The surface this antibody covers is strongly acidic. Aspartates and glutamates line neighboring strands and the loops beside them, an arginine sits among them, and a helix with a tryptophan and more acid lies at one edge. It belongs to a DUF952 domain-containing protein from Halobacteria, and the binder is an antibody Fv, a heavy-chain and a light-chain variable domain. Every structure and every verdict on binding here comes from computation; nothing has been measured in the lab.

The target sequence: MAYIAHILAPADWETFEQTEEYRPASLDEQGFVHCSKLGQIVVVADVAHAHRDEWVLLLLDESRLEAPVRYETNEDGGSSFPHVYGPLTLDAVVDSFDFERDQTGFRLPEGLLNYESVR

The starting Fv, heavy chain then light chain: VH: EVQLVESGGGLVKPGGSLRLSCAASGFTFDDYRMSWVRQTPEKRLEWVATIRGKTGTTYFPDSVQGRFTISRDNAKNSLYLQMNSLRAEDTAVYYCAREQRTRFLAGMDSWGQGTTVTVSS VL: DIVMTQTPLSLSVTPGQPASISCKSSQSLLVGRTLNRLNWYLQKPGQSPQLLIYLASNRFSGVPDRFSGSGSGTDFTLKISRVEAEDVGVYYCLQGYKNPLTFGGGTKVEIK

Predicted starting complex, target first:
Amino acid sequence: MAYIAHILAPADWETFEQTEEYRPASLDEQGFVHCSKLGQIVVVADVAHAHRDEWVLLLLDESRLEAPVRYETNEDGGSSFPHVYGPLTLDAVVDSFDFERDQTGFRLPEGLLNYESVR
Amino acid sequence: EVQLVESGGGLVKPGGSLRLSCAASGFTFDDYRMSWVRQTPEKRLEWVATIRGKTGTTYFPDSVQGRFTISRDNAKNSLYLQMNSLRAEDTAVYYCAREQRTRFLAGMDSWGQGTTVTVSS
Amino acid sequence: DIVMTQTPLSLSVTPGQPASISCKSSQSLLVGRTLNRLNWYLQKPGQSPQLLIYLASNRFSGVPDRFSGSGSGTDFTLKISRVEAEDVGVYYCLQGYKNPLTFGGGTKVEIK
Repeated sequence: MAYIAHILAPADWETFEQTEEYRPASLDEQGFVHCSKLGQIVVVADVAHAHRDEWVLLLLDESRLEAPVRYETNEDGGSSFPHVYGPLTLDAVVDSFDFERDQTGFRLPEGLLNYESVR
Repeated sequence: EVQLVESGGGLVKPGGSLRLSCAASGFTFDDYRMSWVRQTPEKRLEWVATIRGKTGTTYFPDSVQGRFTISRDNAKNSLYLQMNSLRAEDTAVYYCAREQRTRFLAGMDSWGQGTTVTVSS
Repeated sequence: DIVMTQTPLSLSVTPGQPASISCKSSQSLLVGRTLNRLNWYLQKPGQSPQLLIYLASNRFSGVPDRFSGSGSGTDFTLKISRVEAEDVGVYYCLQGYKNPLTFGGGTKVEIK
């Protein structure tokens, strides 16, 4: 069982919960949803999510996603990132957390530890 | 073990002010929203205030908006409620509570023992 | 604001017998198709409230399995299959659907 993560705005999460499907702009523009491995969450947040302080972190069960997941490397070569080639569906969301930045940056929520011991 | 200990309750005259404190331990304090909930003499429970863990964004019902301020000091694991312009209807036991906002839980999962505020001439 | 109405206001139960408490909301607490944002709390005499049930039907950690929650949308029920002396107190429902968070008026459970 593999967990991957996604960071989204609270309003987008609210919509996702009601409609049960999530189609971010990246899906139309690039063909996939940007996700991260659990160890990549903070780095991704600091690079791509620092323009806001209040986010939602989703924990996803990769095996529950209907769309294909591909682990792809960015142009600089380094670690691969999970890309989901299709919308996220609510049944793949295992948990959600407030994910917030303070003056020291982002940190993983304590509740995520409940899932790390399962892998 | 999660522990929340309130203090600062007492007798105060209408129009007065009072500051409540809550000492937290046993969990990563700044990962959680924190709330104040009060219980009236009629035993009704009323949500009073919430503050986000790291950003400090606050939420209040209309009944206390503009009169109460909630704050936290994450370095001291402490939550505060500043109550101004107190009225007789603010008489209650005030509970500090840990609030979750996850897929599993939206609401208070741990409560302190409460501190009593009495607003009376 | 969402109004939460509990019935009955009080309940006297012979030990070992079942008890049932109703909570009705003025609007649906359902998120999507399946998640109901309703919690149940117990306040024992001289104590603060403690969480029993979340998402309408899930028992919180350490809660005995004689407690069960059911319902969806606007109508919710808490059941105690066999009431014990330690179950005495006031039971409250809470909607976590939207601010302001609002509680039911409480149901007092006593042993007769």

Numbering simply runs along each chain. In the starting model, heavy-chain R33 and R52 form salt bridges with the target's acids: R33 with D98, and R52 with E54, D98 and E100. Heavy-chain D30 pairs with the target's R107, heavy-chain R103 reaches the strand around D95, and light-chain R37 pairs with E17 on the helix. Each design below is compared with the incumbent, the best design so far.

What happens if heavy-chain R101, in CDR-H3, becomes histidine (R101→H)? The mutation is predicted to be neutral, and the incumbent stays. R101 only grazes the target's S96, F97 and D98, while H101 rests against D98. Since the arginine had no firm contact to lose, a smaller side chain probably costs little.

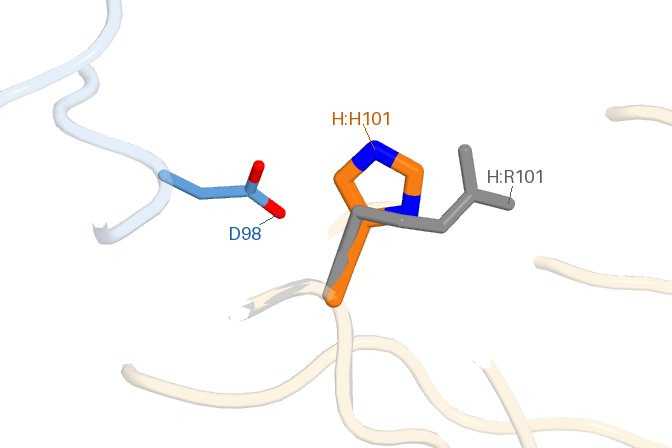
Close-up of heavy-chain R101→H with the target's D98; the old side chain is gray, the new one orange and the target blue. These views use one predicted model apiece and draw its polar contacts as dashes; the text goes by what most predictions agree on, which may be fewer bonds.

Can four polar or small positions change together: heavy-chain D31→N/T57→V/T102→S with light-chain G32→N? This design is predicted to be strongly deleterious, so the incumbent stays. Heavy-chain D31 bonds through its side chain to the backbone of E110, and T57 hydrogen-bonds to E54; T102 and light-chain G32 have only glancing contacts. The variant has no reliable modelled placement, so the blame can't be divided. One plausible cost is at position 57, where valine's side chain cannot hydrogen-bond.

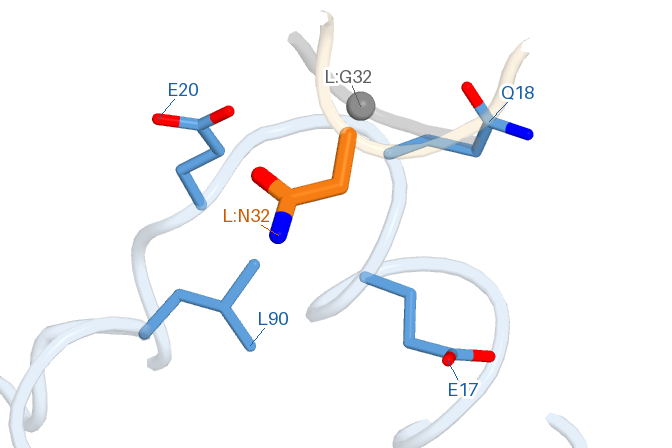
Close-up of light-chain G32→N, laid onto the earlier design's pose, with the target's E17, Q18, E20 and L90.

Does a stiffer residue help in CDR-H2, with heavy-chain G53→P? Alone, the mutation is predicted to be deleterious, and the incumbent is kept. G53 only brushes E100, whereas P53 lies against it. Heavy-chain F104 also gains contact with W13, and R33 with D98, while R103 loses L90. On balance these contacts don't explain the poorer result.

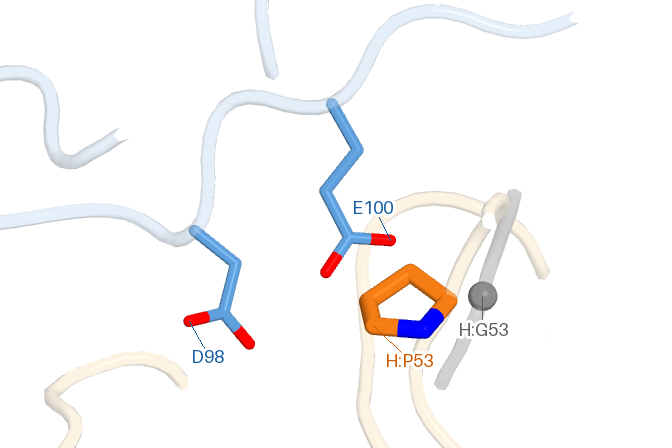
Close-up of heavy-chain G53→P with the target's D98 and E100.

What about more polar side chains around the interface: heavy-chain T28→N/T55→Q/F104→N with light-chain V31→T? The prediction is strongly deleterious, and the incumbent survives. In the incumbent, T28 hydrogen-bonds to E110, T55 does the same with E54 while its backbone bonds to E100, F104 covers D95, and light-chain V31 covers E17. None of the replacements can be placed with confidence. Losing the aromatic ring at 104 may contribute, but nothing here isolates it.

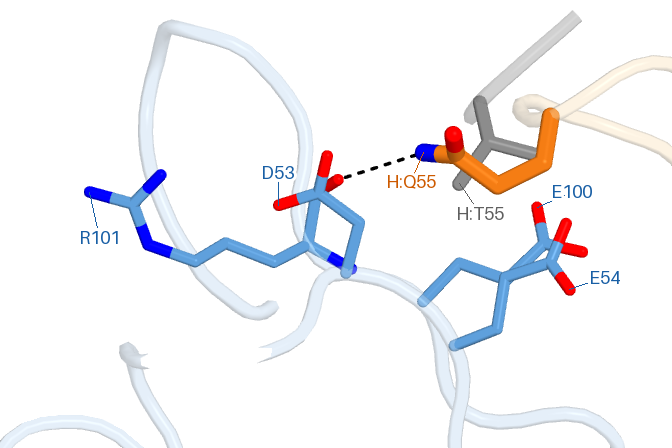
Close-up of heavy-chain T55→Q with the target's D53, E54, E100 and R101.

Would histidine suit heavy-chain position 53, as G53→H? This single mutation is predicted to be strongly deleterious, so the incumbent remains. Glycine there barely meets E100, and the histidine variant yields no trustworthy placement against the target. The likeliest reason is size: histidine puts a sizeable ring where there was no side chain at all.

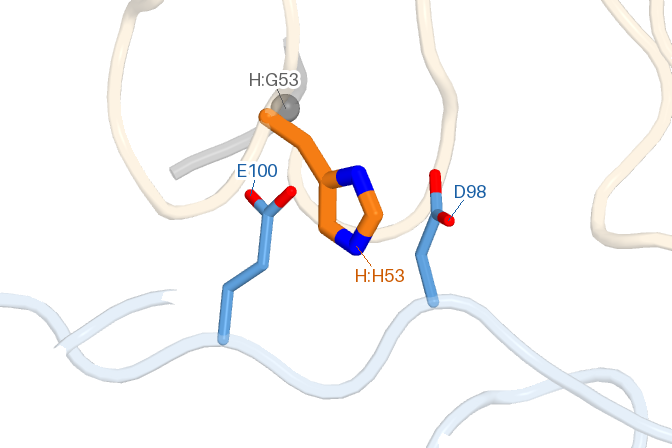
Close-up of heavy-chain G53→H, laid onto the earlier design's pose, with the target's D98 and E100.

Does an uncharged aromatic do better than an acid in CDR-H1, as heavy-chain D31→Y? No: alone, it is predicted to be strongly deleterious, and the incumbent holds. D31 sits close to E110, acid beside acid, yet its side chain also bonds to E110's backbone and touches P109. Y31 still lies against E110, but those other two contacts are gone. The whole pose shifts, and the backbone bond from heavy-chain T55 to E100 goes too. Tyrosine's bulk probably outweighs any relief from removing the charge.

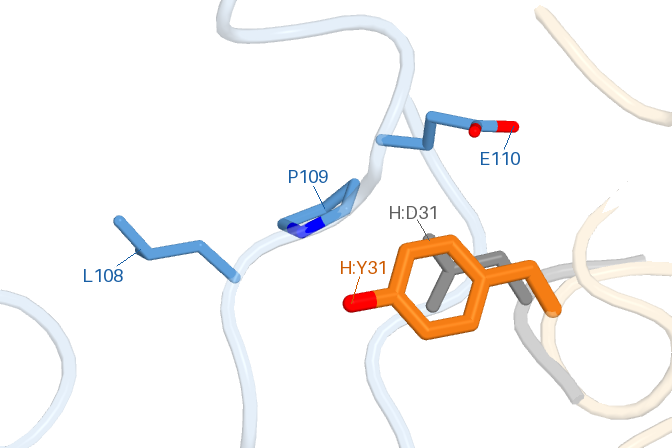
Close-up of heavy-chain D31→Y with the target's L108, P109 and E110.

How much do the CDR-H2 and CDR-H3 anchors tolerate: heavy-chain R52→Y/T55→Y/R103→K with light-chain L30→I? Very little, it seems, as the design is predicted to be strongly deleterious and the incumbent stands. R52 is the salt-bridge partner of E54, D98 and E100, T55 bonds to E54, and R103 bonds to the strand from V93 to S96. Light-chain L30 merely skims Q18. The new placement is unreliable, but a neutral tyrosine at 52 cannot replace arginine's charge, which is a likely part of the loss.

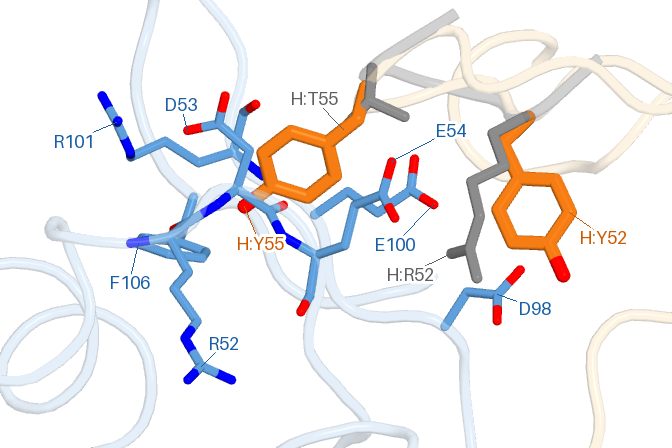
Close-up of heavy-chain T55→Y and R52→Y, laid onto the earlier design's pose, with the target's R52, D53, E54, D98, E100, R101 and F106.

Is arginine a better positive charge than lysine at heavy-chain position 54, in CDR-H2, as K54→R? Yes: the mutation is predicted to be beneficial, and this design becomes the incumbent. K54 rests against E100 and D102, with the target's R107 nearby, and its backbone bond to E100 is kept. The R54 side chain adds a salt bridge with D102 and hydrogen bonds to the backbone of E100 and G105, despite sitting near R107. Arginine's larger charged group can make several hydrogen bonds at once, which probably accounts for the gain.

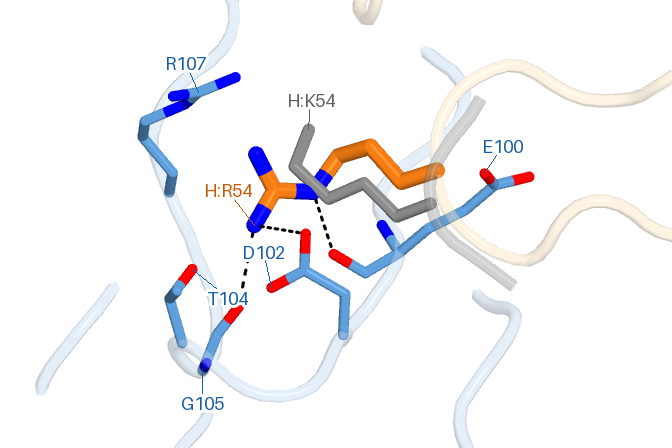
Close-up of heavy-chain K54→R with the target's E100, D102, T104, G105 and R107.

With R54 in place, can heavy-chain D30→Q/T57→Y/F104→K and light-chain G32→Y be accommodated? The combination is predicted to be strongly deleterious, leaving the incumbent unchanged. D30 pairs with R107 and T57 bonds to E54, while F104 has no steady contact in this model and light-chain G32 only a passing one. The variant's placement is again uncertain. Glutamine has no charge to keep the salt bridge with R107, one probable cost among several possible ones.

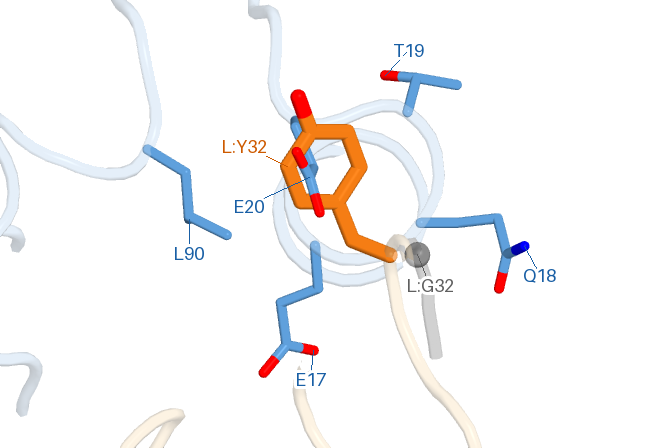
Close-up of light-chain G32→Y, laid onto the earlier design's pose, with the target's E17, Q18, T19, E20 and L90.

What if position 54 goes back to lysine in company: heavy-chain R54→K/Q100→R/A106→I with light-chain R33→K? The result is predicted to be strongly deleterious, and the incumbent keeps its place. R54 holds D102, E100 and G105, and light-chain R33 holds E20 through a salt bridge and its backbone; Q100 and A106 have no steady contact. No dependable pose emerges. Lysine at 54 was workable in the starting design, if less favorable than arginine, so the reversal alone probably doesn't explain so large a drop.

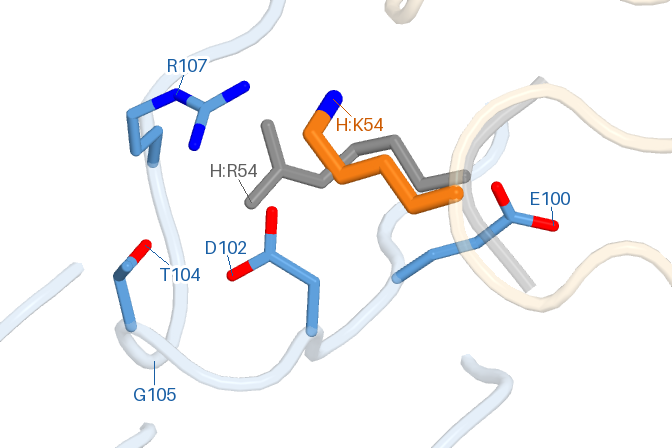
Close-up of heavy-chain R54→K with the target's E100, D102, T104, G105 and R107.

What do heavy-chain D31→Q/R101→H and light-chain R33→K/G96→L do together? The design is predicted to be beneficial and becomes the incumbent. The Q31 side chain bonds to the backbone of both L108 and E110 and lies against P109 and E110, where D31 reached only P109 and E110's backbone. Light-chain K33 loses the salt bridge with E20 but keeps its backbone bond, H101 still makes only light contact, and light-chain L96 makes none. Glutamine's lack of negative charge beside E110 may help, though the four mutations aren't separated.

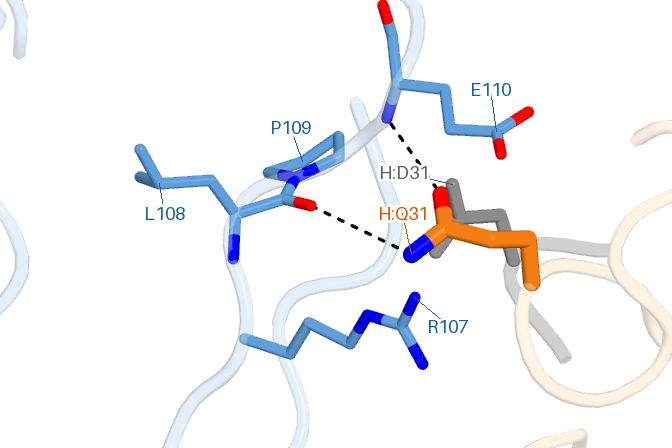
Close-up of heavy-chain D31→Q with the target's R107, L108, P109 and E110.

Can the light chain be retuned by itself, with L30→I/G32→V/R37→K/Y97→F? The prediction is strongly deleterious, and the incumbent is retained. Light-chain R37 loses its salt bridge with E17 on becoming lysine, and G32 loses its backbone bond to Q18 on becoming valine. The neighboring K33 lets go of E20. L30 and Y97 had only faint contact with Q18, and their replacements have no steady contact. Losing the charge pairing with E17 probably matters, but the four mutations share the blame.

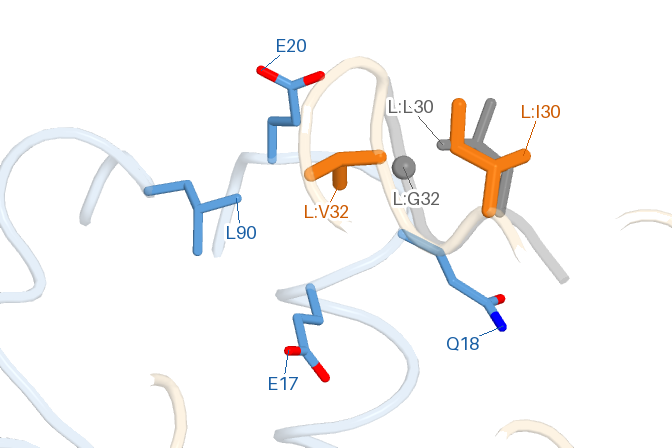
Close-up of light-chain G32→V and L30→I with the target's E17, Q18, E20 and L90.

What of heavy-chain T28→I/T57→S with light-chain L35→P/R37→H? This design too is predicted to be strongly deleterious, so the incumbent carries on. I28 still rests against E110 but loses the hydrogen bond, as isoleucine's side chain cannot form one. S57 keeps its bond to E54. Light-chain H37 loses the salt bridge with E17, P35 loses a slight contact there, and light-chain G32 drops its bond to Q18. Which loss weighs most can't be told.

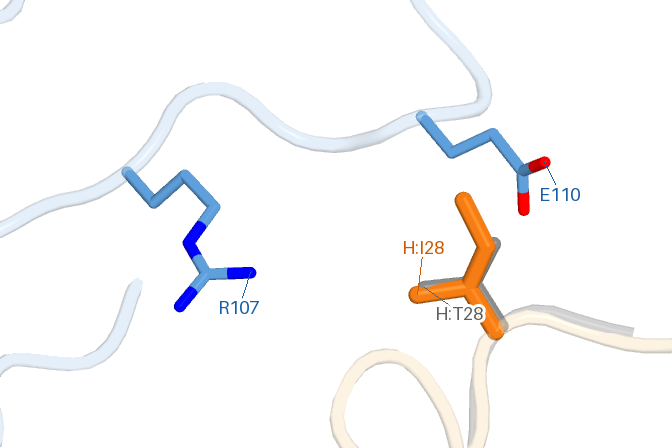
Close-up of heavy-chain T28→I with the target's R107 and E110.

How does proline at heavy-chain 53 fare in the current incumbent, as G53→P/E99→Q/A106→L with light-chain A56→V? The set is predicted to be beneficial and becomes the incumbent. P53 lies against E100, as it did when tried alone. Heavy-chain T102 gains a hydrogen bond to D95 and contact with the target's F97, and F104 gains a backbone bond to D95, while light-chain V31 loses Q18. The other three mutated positions have no steady contact with the target before or after, so any help from them would be indirect, and the contacts don't show which mutation matters.

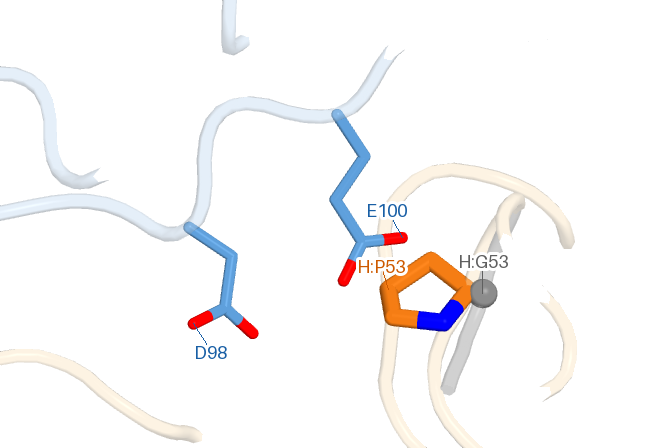
Close-up of heavy-chain G53→P with the target's D98 and E100.

That last incumbent is the overall best, predicted to be far better than the start. It carries heavy-chain D31→Q/G53→P/K54→R/E99→Q/R101→H/A106→L and light-chain R33→K/A56→V/G96→L.

The final Fv, heavy chain then light chain: VH: EVQLVESGGGLVKPGGSLRLSCAASGFTFDQYRMSWVRQTPEKRLEWVATIRPRTGTTYFPDSVQGRFTISRDNAKNSLYLQMNSLRAEDTAVYYCARQQHTRFLLGMDSWGQGTTVTVSS VL: DIVMTQTPLSLSVTPGQPASISCKSSQSLLVGKTLNRLNWYLQKPGQSPQLLIYLVSNRFSGVPDRFSGSGSGTDFTLKISRVEAEDVGVYYCLQLYKNPLTFGGGTKVEIK

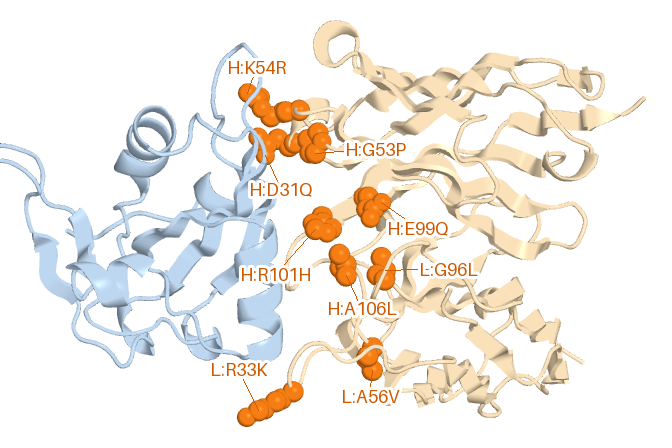
The whole final complex, with the target pale blue, the binder pale orange and the side chains that differ from the start shown as orange spheres.

What does this target want from a binder? Above all, the predictions favor positive charge facing its acids. Arginine at heavy-chain 54 has the clearest support, since it improved the design alone. Arginines at heavy-chain 33, 52 and 103 and light-chain 37 form salt bridges in the final model; replacements at 52, 103 and light-chain 37 appeared only in failing groups, and 33 was never varied. At light-chain 33, lysine appears in both a failing and a winning group, so arginine doesn't seem essential there. The target's R107 calls for the opposite charge, which heavy-chain D30 supplies.

Small hydroxyl side chains seem to suit heavy-chain 28, 55 and 57, where threonines bond to E110 and E54. Glutamine looks favorable at heavy-chain 31, and an aromatic at 104 is the safer choice, though both rest on grouped mutations. What to avoid is clearest for bulk: tyrosine at heavy-chain 31 and histidine at 53 each failed alone. Proline at 53 may depend on its surroundings, harmful alone in the starting design yet part of the final improvement. Light-chain 32 is best left as glycine, since every replacement tried there came in a group that failed.